# Mutating a minibinder against phosphotyrosine protein phosphatase

The target was a phosphotyrosine protein phosphatase from Pseudomonadota.

Target sequence: MKRVLFVCSQNKLRSPTAEQVFSTWPGVEADSAGTNHDAENPLTGELVEWAQIIFVMERTHRNKLSKRFKRHLKARVICLNIPDDYTFMDPALIVLLKARVGPHLI

Starting binder sequence: GIEDLTGDELEELLASMDPEERERLRLERKGFRQKRMERGLTELEKEVARAVKKEGSPEARERLLMEIAQQKFGDNPAMFEAFIRKVRALMQ

Here is the predicted structure of the unmutated complex.
């Protein structure tokens, strides 16, 4: 199993969609979190250490991850450049996620 | 409860745990988030059923249901069909 973490700000729309989509992929254990302290699942050092690969939606998420969790961060971090323009399970978001995340999971 | 901790509260709790306890907490919290998401979708289905039932004829009800389903889930065939099925069941 590859432990995969998806990160956005609030953990309400983009990262939960990614978690839902890729949890059905063979060999993938997915979770998601938000960089904001009041996110649905707030990002922690322990969760960063749990991940073998981390996908962030925007560069601001990468910057926060690198600053706050530098000593926990051993995983590769990939920035997807997916803006906050989508609702939960938005088909356009799912297409982008499959295109930009999929190559890193095969 | 454990499902609603802020980042600072969660970090404080995790500091007292070994790796096995942390993994159990992660999975338990993930389960709560999944159930909350499912309940949110259920509440939407109930809200739409109530709105559609206000239409005076079965034909008008069906038309409104299809319009709402198309607006919310038109690009996701599986969610579109599931939404329609669940709202129809609630209207009986």
């Amino acid at each position: 199993m590859k432990r995969v973490l998806f990160v956005c700000s609030q953990n309400k729309l983009r990262s939960p969609t990614a978690e839902q989509v890729f949890s059905t992929w063979p060999g993938v254990e997915a979770d998601s979190a938000g960089t904001n302290h009041d996110a649905e699942n707030p990002l922690t050092g322990e969760l960063v250490e749990w991940a073998q690969i981390i996908f962030v939606m925007e560069r601001t998420h990468r910057n926060k991850l690198s600053k706050r969790f530098k000593r926990h961060l051993k995983a590769r971090v990939i920035c997807l450049n997916i803006p906050d323009d989508y609702t939960f399970m938005d088909p356009a978001l799912i297409v982008l996620l499959k295109a930009r995340v999929g190559p890193h999971l095969i | 409860g454990i499902e609603d901790l802020t980042g600072d509260e969660l970090e404080e709790l995790l500091a007292s745990m070994d790796p096995e306890e942390r993994e159990r907490l992660r999975l338990e919290r993930k389960g709560f988030r999944q159930k909350r998401m499912e309940r949110g979708l259920t509440e939407l289905e109930k809200e739409v059923a109530r709105a559609v039932k206000k239409e005076g004829s079965p034909e008008a009800r069906e038309r409104l249901l299809m319009e709402i389903a198309q607006q919310k889930f038109g690009d996701n065939p599986a969610m579109f069909e599931a939404f329609i099925r669940k709202v129809r069941a609630l209207m009986q």

All structures and outcomes here are computed predictions, and none has been tested by experiment.

## Step 1: L41F

With L41F, the binder was predicted to rank alongside its parent, the best design so far, so the starting design stayed. Binder L41, in helix 2, had no steady target contact. Phenylalanine reached target F88, but that aromatic contact brought no evident benefit.

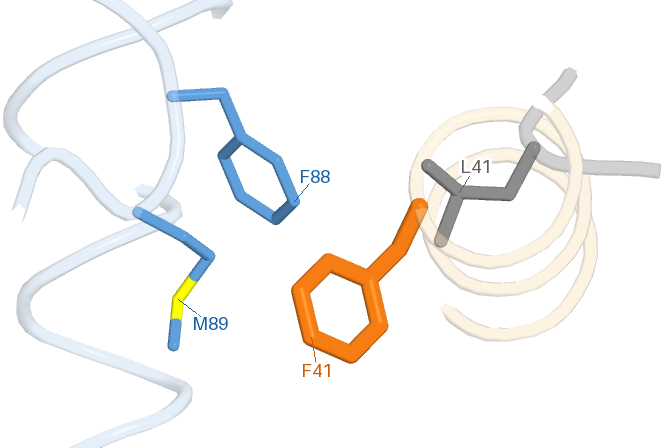
L41F near target F88 and M89, with the old side chain gray, the new one orange and target residues blue. Here and below, any dashes link polar atoms that lie close in one sampled model; the text goes by what most predictions agree on, which may be fewer bonds.

## Step 2: K30R

K30R made the binder bind worse in the prediction and was dropped. In helix 2, K30 had formed a salt bridge with target E19 and a hydrogen bond to the target's A30 backbone. Arginine kept the hydrogen bond but paired with target E29. Binder R33 took over E19, and binder R22 lost its bridge to target E46. Conserving charge apparently did not preserve the network's geometry.

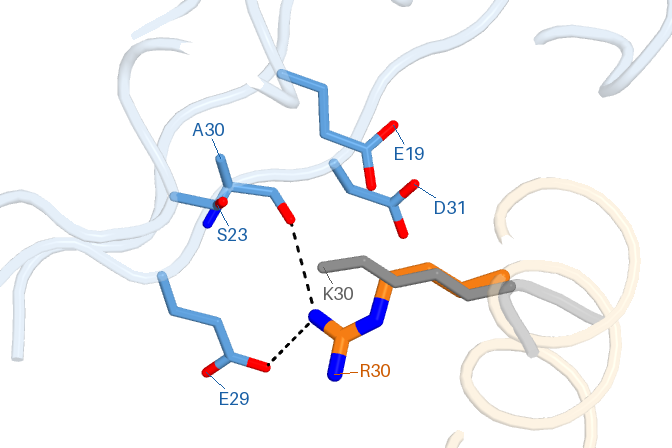
K30R with target E19, E29, A30 and D31.

## Step 3: M79R and L90N

The predicted effect of M79R with L90N was to improve binding, and this variant became the parent. Neither helix 4 position had steadily touched the target. R79 now rested against target Q20, while N90 stayed unengaged. Elsewhere, binder K72 gained a hydrogen bond to the target's M89 backbone, and binder N76 met target T24. The broader interface may explain the gain, though neither mutation was tested alone.

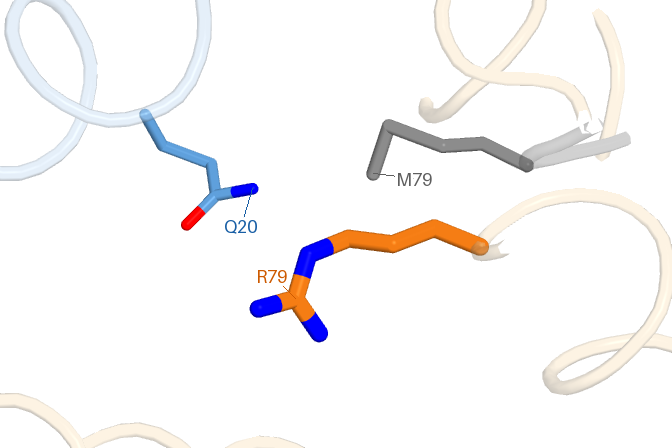
M79R near target Q20, with the old binder laid onto the new pose.

## Step 4: L41F

In the presence of L41F, predicted binding now appeared enhanced, and the mutation was kept. In this parent, binder L41 already touched target F88. The larger ring contacted both F88 and target Q20, while binder R79 lost Q20. A mutation that was neutral in step 1 thus helped here, perhaps because its surroundings had changed.

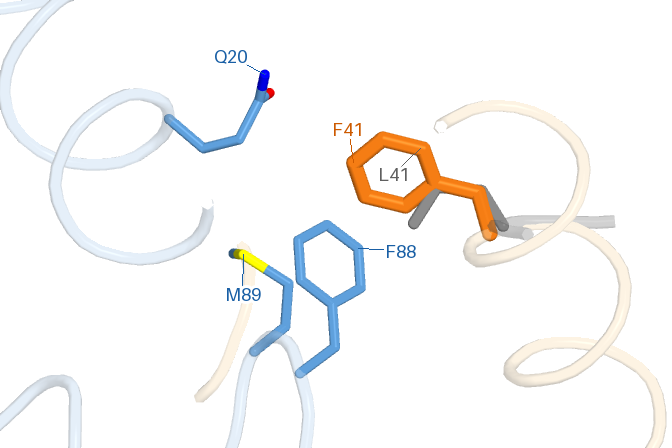
L41F with target Q20, F88 and M89.

## Step 5: K35A and G40R

Against K35A with G40R, the parent was expected to remain the better binder, and it stayed. Neither helix 2 position had a steady target contact, and A35 gained none. R40 touched target K12 and F88, hydrogen-bonded to the K12 backbone and paired with target E40. However, binder R36 replaced R33 in packing against E40, and binder R22 lost its bridge to target E46. These rearrangements may have outweighed the additions.

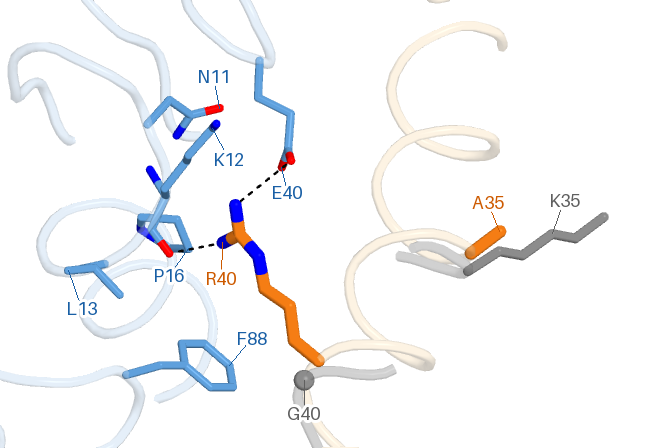
G40R and K35A, with target K12, E40 and F88.

## Step 6: R29P

With R29P, the binder was predicted to rank far below the parent and was discarded. Binder R29 had hydrogen-bonded to target N41, whereas the variant could not be placed reliably on the target. Proline lacks both that side-chain donor and a backbone amide hydrogen, so it may also have disrupted helix 2.

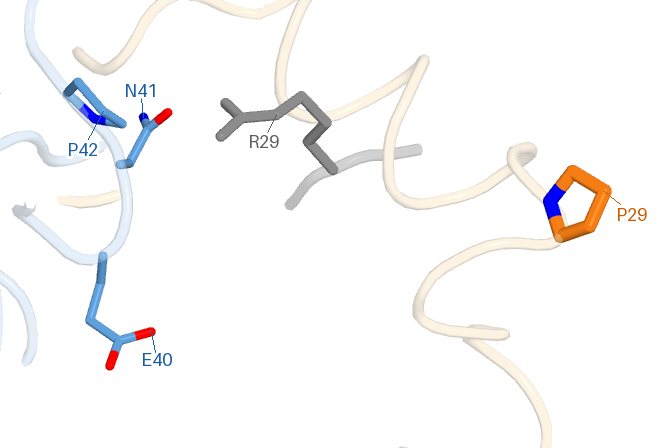
R29P near target E40, N41 and P42, with the variant laid onto the parent's pose.

## Step 7: L27K and M37L

L27K with M37L made computed binding far worse, and both were dropped. Binder position 27 only grazed target E29 before and after. Binder M37 had lain against target Q20 and F88; leucine kept F88 but exchanged Q20 for target K12 and P16. The pose shifted, separating binder R26, F41 and Q71 from target L47, Q20 and P91, respectively. Branched leucine may fit less well than flexible methionine, although L27K could share the blame.

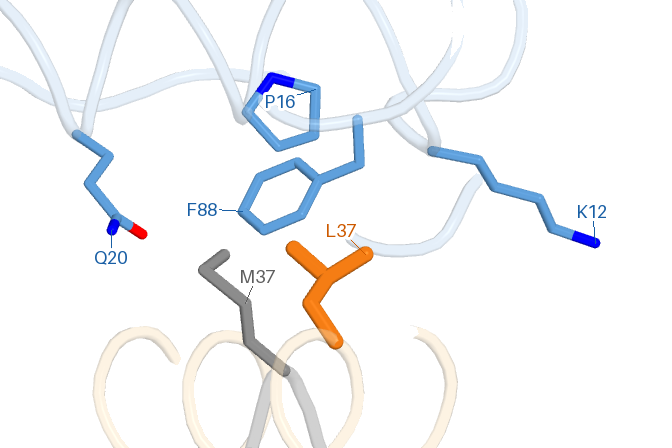
M37L with target K12, P16, Q20 and F88.

## Step 8: L10I, L14F and R29L

What L10I, L14F and R29L did to predicted binding was reduce it greatly, so the parent stayed. In helix 1, I10 still met target T44, while F14 kept target E46 but lost T44. Binder L29 could not supply the hydrogen bond to target N41. That loss echoed step 6, suggesting that R29 matters, though its share was not isolated here.

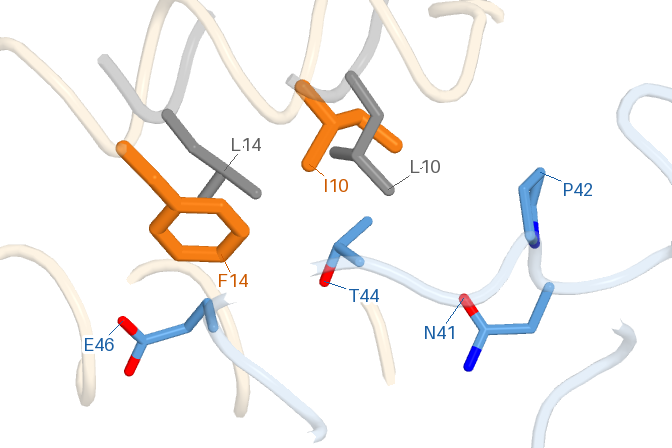
L14F and L10I, with target P42, T44 and E46.

## Step 9: I2V

In the presence of I2V, modelled binding appeared diminished, and the mutation was dropped. Neither residue at this binder loop position steadily touched the target, so the contacts do not explain the result.

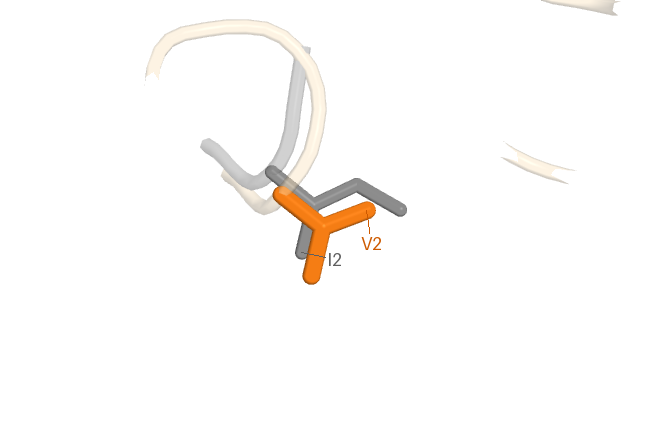
I2V, with no target residue close enough to draw.

## Step 10: T6N

The T6N variant was expected to match the parent as a binder and was not adopted. Both small polar residues in this loop only brushed target H37 and P42. Binder D8 gained a hydrogen bond to H37, without evident benefit.

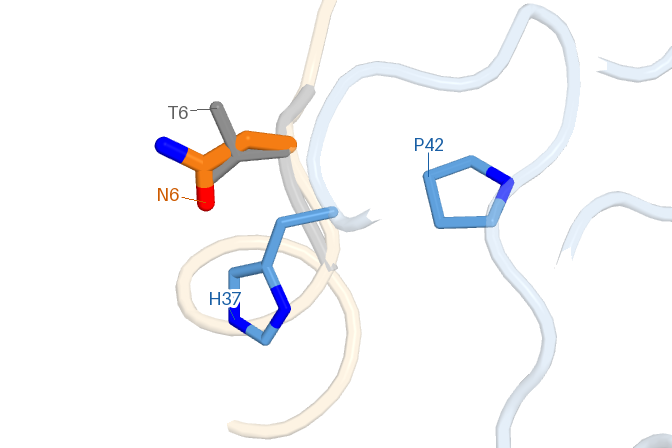
T6N near target H37 and P42.

## Step 11: G7I, E11Q and G40R

With G7I, E11Q and G40R, the binder was predicted to rank above the parent and replaced it. In helix 1, G7 had made a backbone hydrogen bond with target H37; isoleucine instead laid its nonpolar side chain against the rings of target H37 and P42. Q11 gave up the contact with target T44.

Binder R40 again reached the target's K12 backbone and F88, while binder M37 lost target Q20. Unlike in step 5, R40 did not pair with target E40, and binder R22 and R33 kept their contacts. Adding packing while sparing that network may have helped, but no single mutation can be credited.

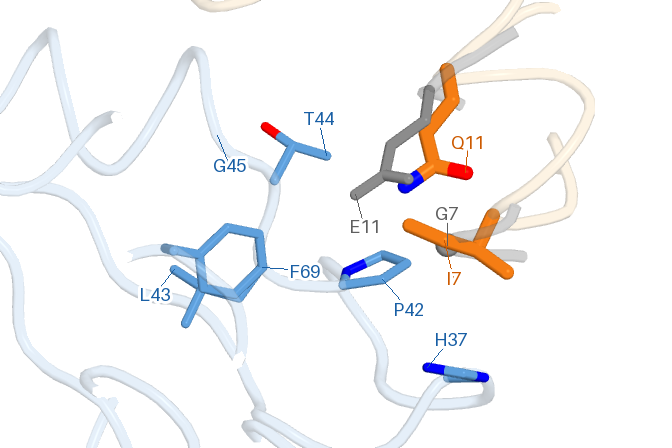
G7I and E11Q, with target H37, P42 and T44.

## Step 12: I7V and K72W

I7V with K72W made predicted binding worse, and neither was kept. Binder V7, one carbon smaller, still touched target H37 and P42. In helix 3, W72 retained the hydrogen bond to the target's M89 backbone and added packing there. Binder F41 and L44 also gained contacts, so the contacts do not readily explain the decline.

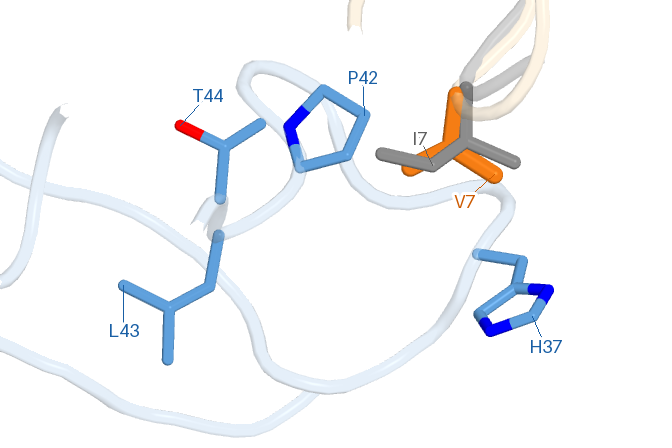
I7V with target H37, P42, L43 and T44.

## Step 13: F73V and N76L

The computed effect of F73V with N76L was to reduce binding sharply, so the parent stayed. Binder F73 in helix 3 had rested on target M89, and N76 in the following loop on target T24. Neither replacement held a steady contact. The pose shifted, and binder R40 lost target K12 and F88, suggesting that one or both original residues had steadied this side of the interface.

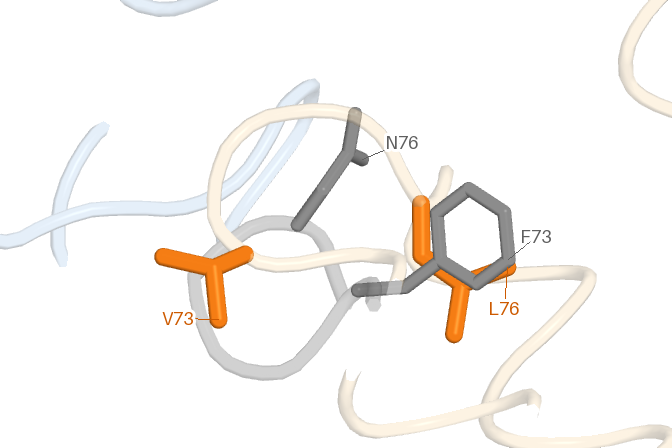
F73V and N76L, with the old binder laid onto the new pose and no target residue close enough to draw.

## Step 14: R22N, K30N and R33L

In the presence of R22N, K30N and R33L, predicted binding appeared greatly diminished, and the variant was discarded. The original helix 2 residues had formed salt bridges with target E46, E19 and D31, respectively. With neutral replacements, no dependable pose emerged, plausibly because the helix no longer complemented this acidic surface.

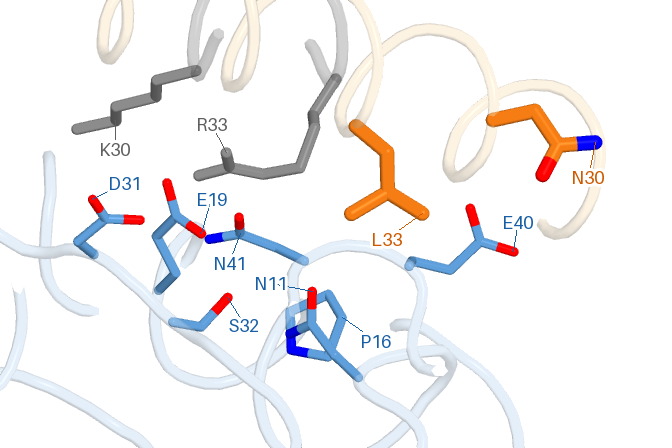
R33L and K30N, with target E19, D31, E40 and N41.

## Step 15: K30H

Against K30H, the parent was expected to be by far the better binder, and it stayed. Histidine lost the links to target E19 and A30 and hydrogen-bonded to target E40 in a different pose. Shorter and usually neutral, it probably could not reproduce lysine's reach and charge.

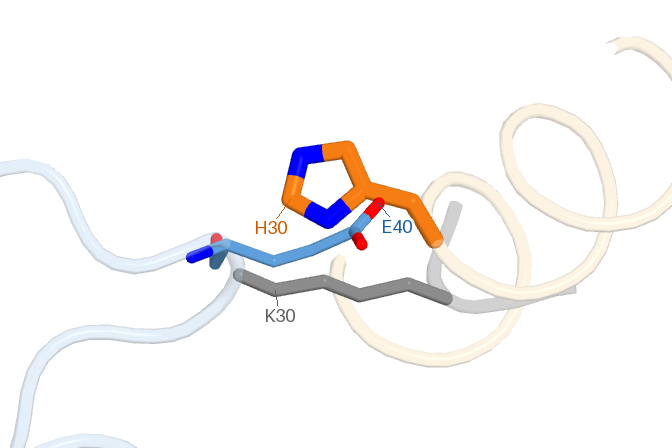
K30H near target E40, with the old binder laid onto the new pose.

## Step 16: K30T and Q71I

With K30T and Q71I, the binder was predicted to rank far below the parent and was dropped. Binder I71, in helix 3, kept the contact with target P91, but T30 lost target E19 and A30 and merely grazed target E29. The pose shifted, pulling binder I7 from target H37 and P42, and binder L10 from target T44. Given steps 2 and 15, losing lysine seems the likelier cause, though Q71I may have contributed.

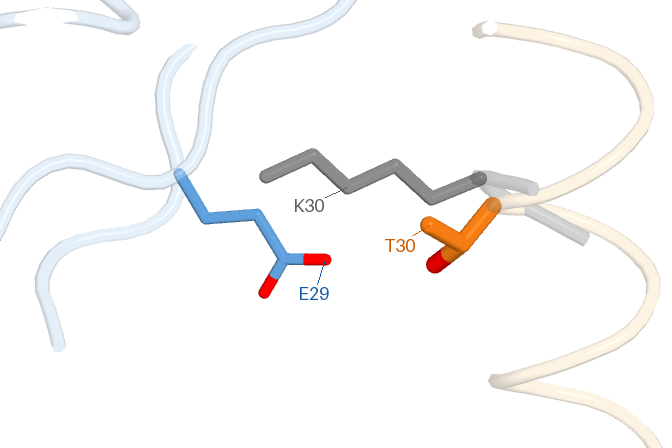
K30T near target E29, with the old binder laid onto the new pose.

## The resulting design

The best design came from step 11 and carried G7I, E11Q, G40R, L41F, M79R and L90N. It was predicted to bind far better than the starting design, with a confidently modelled interface.

Final sequence: GIEDLTIDELQELLASMDPEERERLRLERKGFRQKRMERRFTELEKEVARAVKKEGSPEARERLLMEIAQQKFGDNPARFEAFIRKVRANMQ

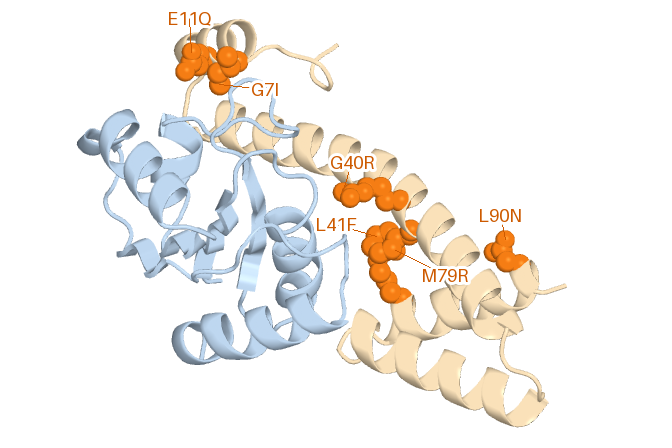
The final complex, with the target pale blue, the binder pale orange and side chains that differ from the start as orange spheres.

## What this target wants from a binder

The predictions favor a positively charged helix 2, with binder R22, R26, K30, R33 and R36 facing the target's acidic E19, E29, D31, E40 and E46. They particularly favor lysine at position 30, reaching target E19 and A30, and arginine at 29, hydrogen-bonding to target N41.

Around this center, they favor nonpolar packing: binder I7, L10 and L14 along target H37, P42, T44 and E46, and binder M37, F41 and F73 around target F88 and M89. Polar K72 and N76 extend the binder's hold to the target's M89 backbone and T24. Much of this evidence came from combined mutations, and both F41 and R40 fared differently in different contexts.

The predictions argue against replacing binder K30, putting proline at 29, stripping charge from helix 2, or giving up the F73 and N76 contacts together. They tend to favor added contacts that leave the existing salt bridges and pose intact.